Reshaping an antibody Fv against a cyanobacterial FinO-like protein

The starting design is an antibody Fv that sits across a helix and neighboring strands of the fertility inhibition FinO-like protein from Cyanophyceae. All structures here are computed, so every effect on binding is a prediction rather than a measurement.

Target: MAVTGKLELTLKITEFPTDVQTVENNWKQFTVDCDGRIFTLTVKPKMFKKLEEAQANFPMWVAAIAGKLGEATPDGFVLADPAIQVFEKKPKDSKETAPE

Starting design: VH: QVELVQSGAEVKKPGESLKISCKGSGYTFTRYWIGWVRQAPGKGLEWMGEIYPGDSKTEYSPSFQGQVTISADKSISTAYLQWSSLKASDTAMYYCAREAFLSNYFDYWGQGTLVTVSS VL: DIALTQPASVSGSPGQSITISCTGTSSDGGRRNFVSWYQQHPGKAPKLMIYEVSKRPSGVSNRFSGSKSGNTASLTISGLQAEDEADYYCSSLGNSGSDIVFGGGTKLTVL

Here is the predicted structure of the unmutated complex.
Amino acid sequence: MAVTGKLELTLKITEFPTDVQTVENNWKQFTVDCDGRIFTLTVKPKMFKKLEEAQANFPMWVAAIAGKLGEATPDGFVLADPAIQVFEKKPKDSKETAPE
Amino acid sequence: QVELVQSGAEVKKPGESLKISCKGSGYTFTRYWIGWVRQAPGKGLEWMGEIYPGDSKTEYSPSFQGQVTISADKSISTAYLQWSSLKASDTAMYYCAREAFLSNYFDYWGQGTLVTVSS
Amino acid sequence: DIALTQPASVSGSPGQSITISCTGTSSDGGRRNFVSWYQQHPGKAPKLMIYEVSKRPSGVSNRFSGSKSGNTASLTISGLQAEDEADYYCSSLGNSGSDIVFGGGTKLTVL
Repeated sequence: MAVTGKLELTLKITEFPTDVQTVENNWKQFTVDCDGRIFTLTVKPKMFKKLEEAQANFPMWVAAIAGKLGEATPDGFVLADPAIQVFEKKPKDSKETAPE
Repeated sequence: QVELVQSGAEVKKPGESLKISCKGSGYTFTRYWIGWVRQAPGKGLEWMGEIYPGDSKTEYSPSFQGQVTISADKSISTAYLQWSSLKASDTAMYYCAREAFLSNYFDYWGQGTLVTVSS
Repeated sequence: DIALTQPASVSGSPGQSITISCTGTSSDGGRRNFVSWYQQHPGKAPKLMIYEVSKRPSGVSNRFSGSKSGNTASLTISGLQAEDEADYYCSSLGNSGSDIVFGGGTKLTVL
């Protein structure tokens, strides 16, 4: 018998998604390839805005995307309940900054 | 230097409309989400929703969707919270707050606007 | 959506350390890494004390520290002072990743 476990996932990306679709309620849907495993994400506009602002303002950035393993898809899985945290990748000697 | 200044206290009757304001200064107003947070007398903080003044996109808490309207006028760096028909249960302190850049926490808060709705 | 449970009150004497807990009620795929803490004195607006679990904004005393273990985040105040008497709220992201959720608040009394 298998013991009870808890599955938590974090995906990391450093590039803006190339396959973004706008779906119902103006949500944004895109995929992330994690070592050959395809995760489909559907996020509210505010959450997607974090990626847009990072792309527009930082020459280099990392997004950490937390979520749960969701339903299977033909190419992989849905990432359920995604939450995005973005970090600027800074040149040597730079301080953390936000736009003025 | 970042400052959020809210409009003054309001005393209203049920059924009346109201629009309260939050003016931001000392930063680029259009680049930060502005949230509205309710605190009923003696109660805790409740997130109502947010607006991105740069493009006027809004996000609402499910509890407040359809109950209030959040808007902004970026030419005067001001966000608004609006009711079309006030209820006595809308009596509360209302704060505006700025979300830190690319984040999910509020780094600066307005002083609050007390709204009292009674017959 | 998620709920954040805090004790209704805690107390301590000047000079002591106290800890306020903030416990999530469901699995959220690691959302507790987005926890922030706010201090609110009576009649005043909340003030950010801790963000991203353990980071302090400029101007916040190092007597305030944050941590997490499992689905519980903690705010610790060392060297308790009279001015620390206030309400404290934790906050995190809701399941949608856009909503902000506050805990119910904890009244800290300095005896």

Numbering is sequential along each chain, and binder residues are marked VH or VL. VH Glu50 and VH Glu99 form salt bridges with target Lys46, VH Asp55 with target Lys49, VL Asp99 with target Lys44, and VH Arg31 with target Glu53. VH Phe101 and VH Leu102 rest against target Glu53 and Phe58, while VL Phe34 covers a target strand. This design is the first running best.

Which direction does predicted binding move with VH p.Phe101Leu, in CDR-H3?

Result: Nowhere; it stays about flat, and the replacement is not kept. Leucine retains the ring's contacts with target Glu53 and Phe58 but gives up Asn57, Ala98 and Pro99. The pose shifts, and new backbone hydrogen bonds to target Lys50 may offset the losses.

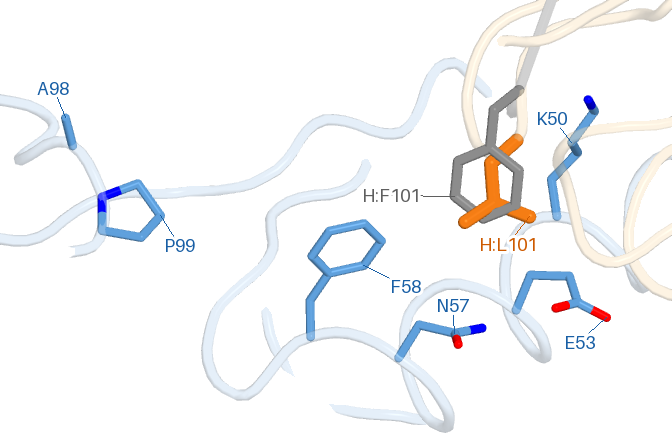
VH p.Phe101Leu, with the old side chain gray, the new one orange, and target residues including Lys50, Glu53, Asn57 and Phe58 blue. These views use one predicted model apiece and draw its polar contacts as dashes; the text follows the consensus of the predictions, so the two can differ.

What is the predicted effect of VH p.Tyr52Trp, in CDR-H2, on binding?

Result: Positive, and this mutant becomes the running best. Tyrosine lies against target Lys49 and hydrogen-bonds to Glu53, whereas tryptophan lies against both. Its broader ring probably covers these residues, a helical turn apart, more fully. VH Asn104 also gains a hydrogen bond to target Lys50.

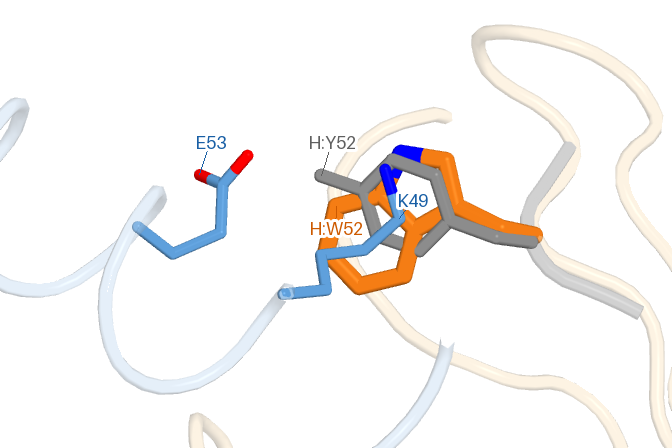
VH p.Tyr52Trp beside target Lys49 and Glu53.

Does the VL p.Asn33Pro mutant gain or lose predicted affinity compared with the running best?

Result: It loses a great deal and is discarded. This CDR-L1 asparagine only grazes target Gln85, and with proline the complex cannot be placed reliably. Proline restricts the backbone and lacks an amide hydrogen, so it may distort the loop that presents VL Phe34.

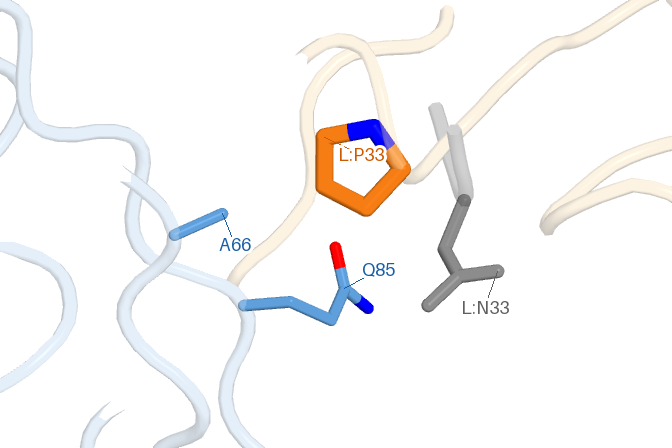
VL p.Asn33Pro with target Ala66 and Gln85.

In the model, does VL p.Gly30Arg, in CDR-L1, tighten or loosen the complex?

Result: Neither; modelled binding is about the same, and glycine stays. Glycine has no lasting contact, while arginine hydrogen-bonds to the backbone of target Asp81 and leans on Asp81 and Ala83. The cost of ordering a long, flexible side chain may cancel the benefit.

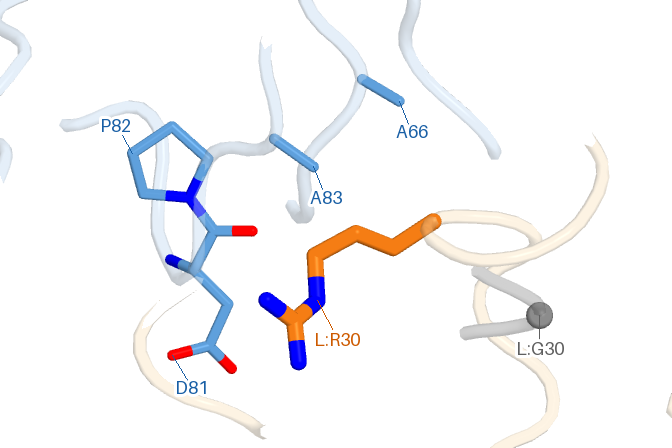
VL p.Gly30Arg near target Ala66, Asp81, Pro82 and Ala83, with the old binder laid onto the new pose.

Which way does predicted binding move with VL p.Leu93Asp, in CDR-L3?

Result: Sharply downward, so leucine stays. Leucine brushes target Met47 and Ala83; aspartate only brushes Lys50, and VL Phe34 loses contact with target Ile84. A charge is probably costly in this partly nonpolar spot, where it forms no salt bridge to repay the loss of water.

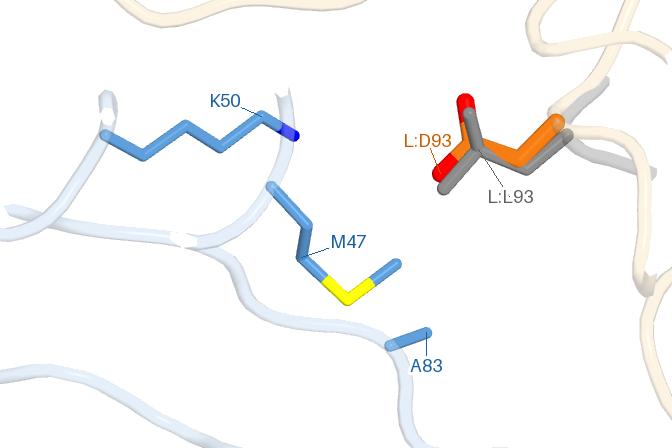
VL p.Leu93Asp among target Met47, Lys50 and Ala83.

What is the computed effect of VL p.Asn95Ser on binding?

Result: Neutral, and the running best stands. Both small polar side chains merely skim target Asp81 from CDR-L3, so little appears to be at stake.

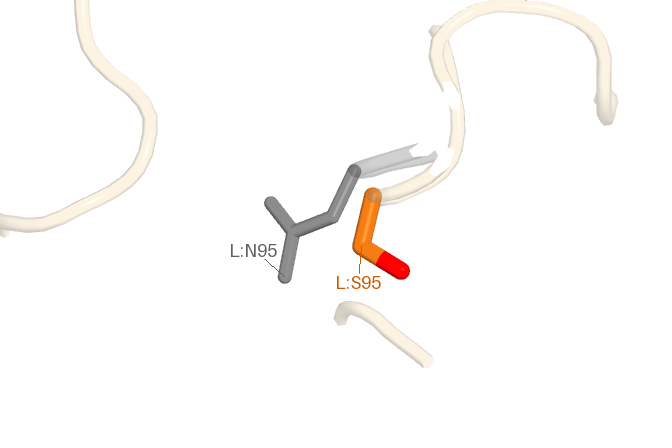
VL p.Asn95Ser, with no target residue close enough to be drawn.

Is the VH p.Trp52Asp mutant expected to gain or lose affinity against the running best?

Result: It is expected to lose heavily, and tryptophan stays. Aspartate forms a salt bridge with target Lys49 but gives up the ring's contact with Glu53. The pose shifts, VH Arg31 loses its salt bridge to target Glu53, and hydrogen bonds to the target's C-terminal tail disappear. The new charge pair seems a poor substitute for aromatic surface.

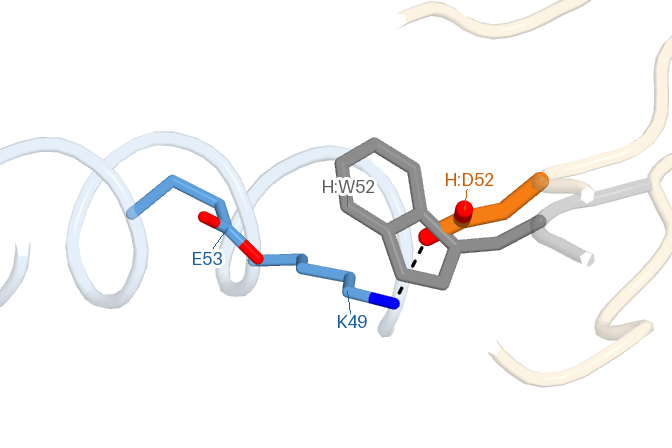
VH p.Trp52Asp beside target Lys49 and Glu53.

Does VH p.Lys57Leu, in CDR-H2, tighten or loosen the modelled complex?

Result: It tightens the modelled complex and is carried forward alongside VH Trp52. Lysine finds no stable partner, whereas leucine settles against target Pro45 at the start of the helix. A nonpolar side chain suits the proline ring, and removing a positive charge near the target's lysines may also help.

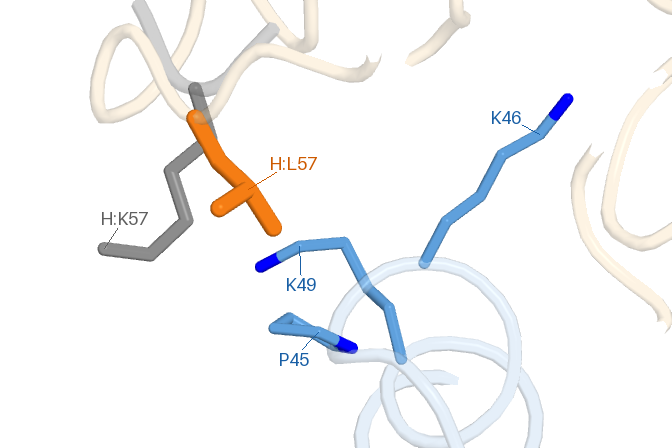
VH p.Lys57Leu with target Pro45, Lys46 and Lys49.

Which direction does predicted binding move when VL p.Asn95Ser is made on this new running best?

Result: It stays essentially flat, and asparagine is retained. As before, either residue makes only glancing contact with target Asp81.

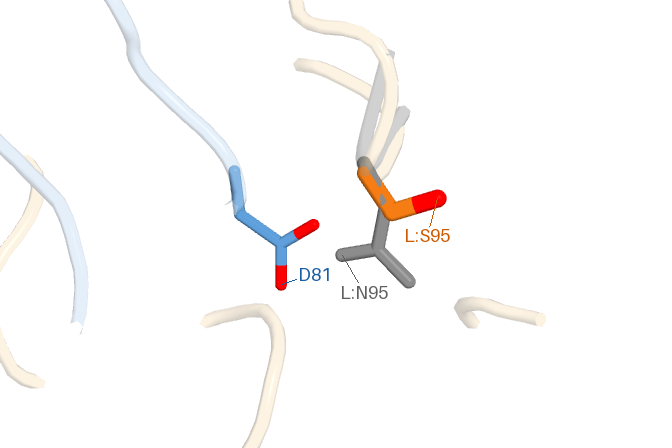
VL p.Asn95Ser near target Asp81.

What is the predicted effect of VH p.Phe101Ser on binding?

Result: Negative, so phenylalanine stays. Its ring covers target Glu53, Asn57 and Phe58, while serine hardly reaches Lys50. VH Glu59 also loses its hydrogen bond to the backbone of target Lys46. Since leucine is tolerated in the starting design, this position seems to need hydrophobic bulk more than aromaticity.

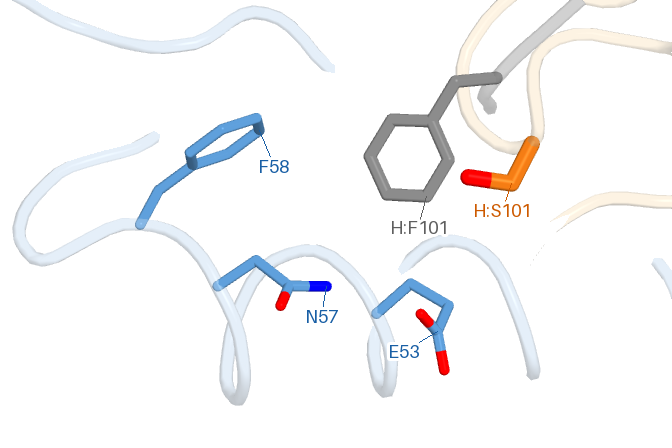
VH p.Phe101Ser facing target Glu53, Asn57 and Phe58.

Compared with the running best, does the VH p.Glu59Lys mutant gain or lose computed affinity?

Result: It loses computed affinity and is dropped. This CDR-H2 glutamate rests against target Lys46 and hydrogen-bonds to its backbone; lysine holds no contact. VL Ser96 and VL Ser98 also let go of target Lys44 and Lys46, respectively. Repulsion from these lysines is a likely cause.

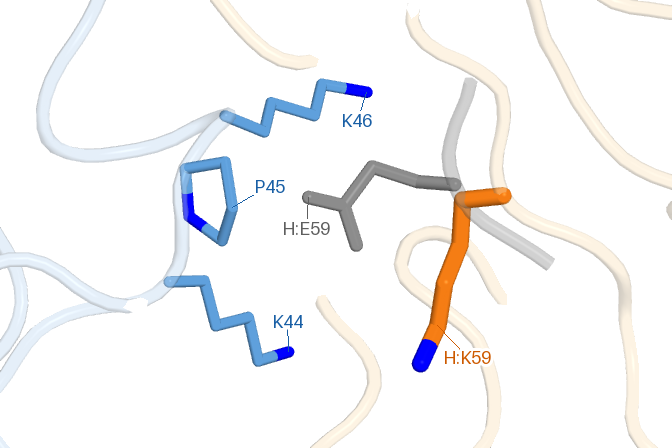
VH p.Glu59Lys with target Lys44, Pro45 and Lys46.

In the model, does VL p.Ser98Arg, in CDR-L3, tighten or loosen the complex?

Result: It loosens the modelled complex, so serine stays. Serine fits against target Lys44 and Lys46, with a backbone hydrogen bond to the latter, while arginine only grazes Lys44. The hydrogen bond from VH Asn104 to target Lys50 also goes. Bulk, positive charge or both could be responsible.

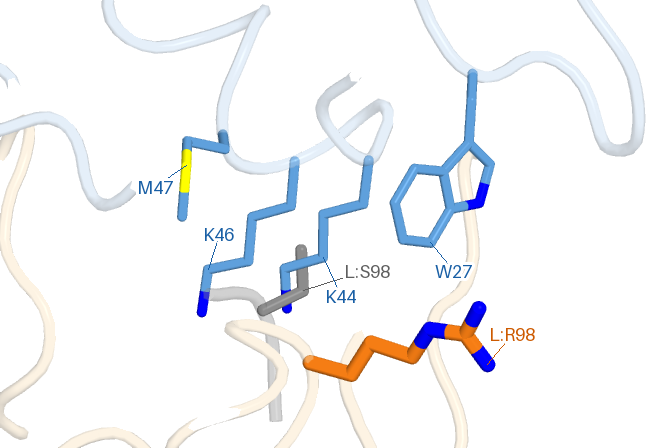
VL p.Ser98Arg among target Trp27, Lys44, Lys46 and Met47.

Which way does predicted binding move with VL p.Ser27Tyr, in CDR-L1?

Result: Nowhere to speak of, and the replacement is not kept. A faint contact with target Lys6 gives way to a faint one with Lys68, suggesting a peripheral site with room for a ring but little use for one.

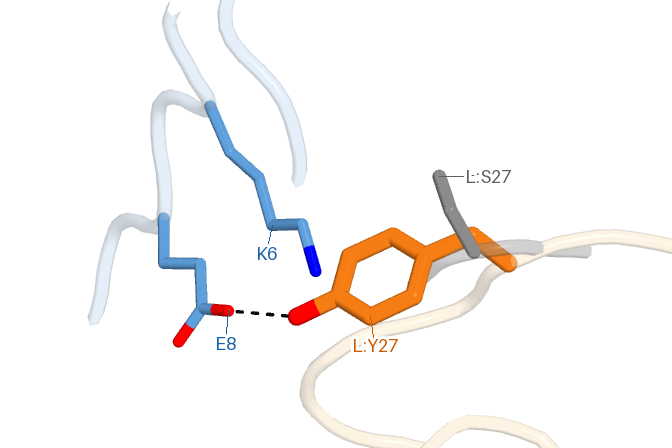
VL p.Ser27Tyr near target Lys6 and Glu8.

What is the computed effect of VH p.Ser103Tyr, in CDR-H3, on binding?

Result: Negative, and strongly so; serine stays. Serine lightly touches target Lys50, while tyrosine finds no steady partner. The pose shifts, separating VH Leu102 from target Glu53 and VL Ser96 from target Lys44. The rigid ring may not fit without displacing the loop.

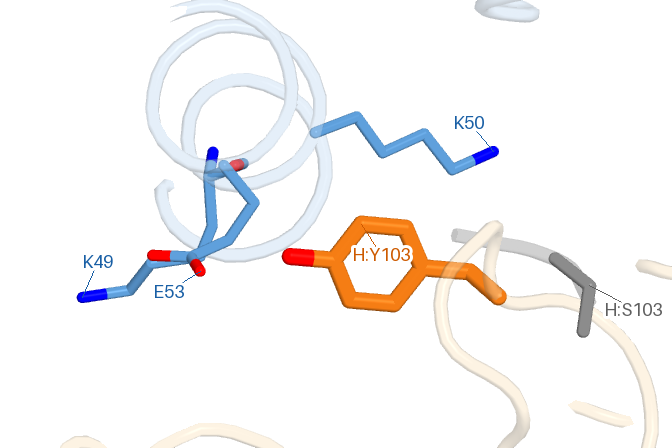
VH p.Ser103Tyr with target Lys49, Lys50 and Glu53.

Does the VH p.Ser103Glu mutant gain or lose predicted affinity relative to the running best?

Result: Neither; predicted affinity is roughly conserved, and the running best stands. Like serine, glutamate only brushes target Lys50, forming no salt bridge. Its flexibility may let it fit where tyrosine does not.

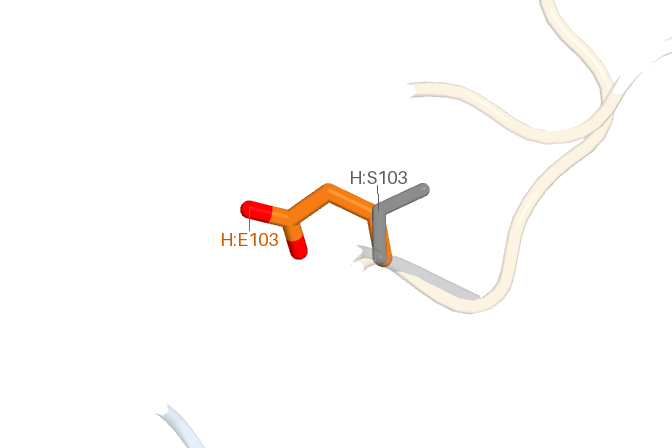
VH p.Ser103Glu, with no target residue near enough to be shown.

Does VH p.Trp52Glu tighten or loosen the modelled complex?

Result: It loosens the modelled complex, and tryptophan stays. Glutamate keeps the contact with target Lys49 but not Glu53, which again loses its salt bridge with VH Arg31. Both acidic replacements remove the ring and may repel target Glu53, though the predicted loss is milder with glutamate.

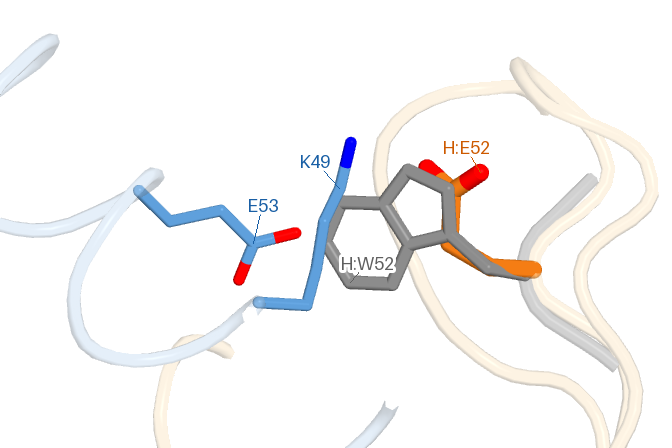
VH p.Trp52Glu beside target Lys49 and Glu53.

The best design overall is VH p.Tyr52Trp/p.Lys57Leu, with VL unchanged. It is predicted to bind far better than the start, although confidence in its modelled interface is moderate.

Final design: VH: QVELVQSGAEVKKPGESLKISCKGSGYTFTRYWIGWVRQAPGKGLEWMGEIWPGDSLTEYSPSFQGQVTISADKSISTAYLQWSSLKASDTAMYYCAREAFLSNYFDYWGQGTLVTVSS VL: DIALTQPASVSGSPGQSITISCTGTSSDGGRRNFVSWYQQHPGKAPKLMIYEVSKRPSGVSNRFSGSKSGNTASLTISGLQAEDEADYYCSSLGNSGSDIVFGGGTKLTVL

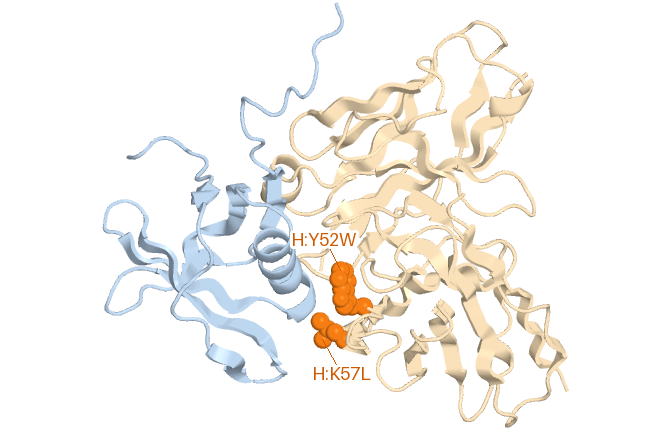
The whole final complex, with the target pale blue, the binder pale orange, and the side chains of VH p.Tyr52Trp/p.Lys57Leu as orange spheres.

The predictions favor a binder that covers the target's helix with nonpolar surface and pairs its charges. That means a broad aromatic at VH 52 over target Lys49 and Glu53, an aliphatic side chain at VH 57 against target Pro45, and hydrophobic bulk at VH 101 and VH 102 near target Phe58. Around target Lys44 and Lys46, they favor an acid at VH 59 and a small residue at VL 98. The acids at VH 50, VH 55, VH 99 and VL 99, along with VH Arg31, supply salt bridges, and VH Trp33 and VL Phe34 add aromatic contacts, though no mutant tests these or VH Leu102.

The predictions disfavor positive charge facing the target's lysines, acids at VH 52 or VL 93, a small polar residue at VH 101, proline at VL 33 and a large ring at VH 103. Added contacts need not improve predicted binding, and a residue that hardly meets the target can still be costly to replace.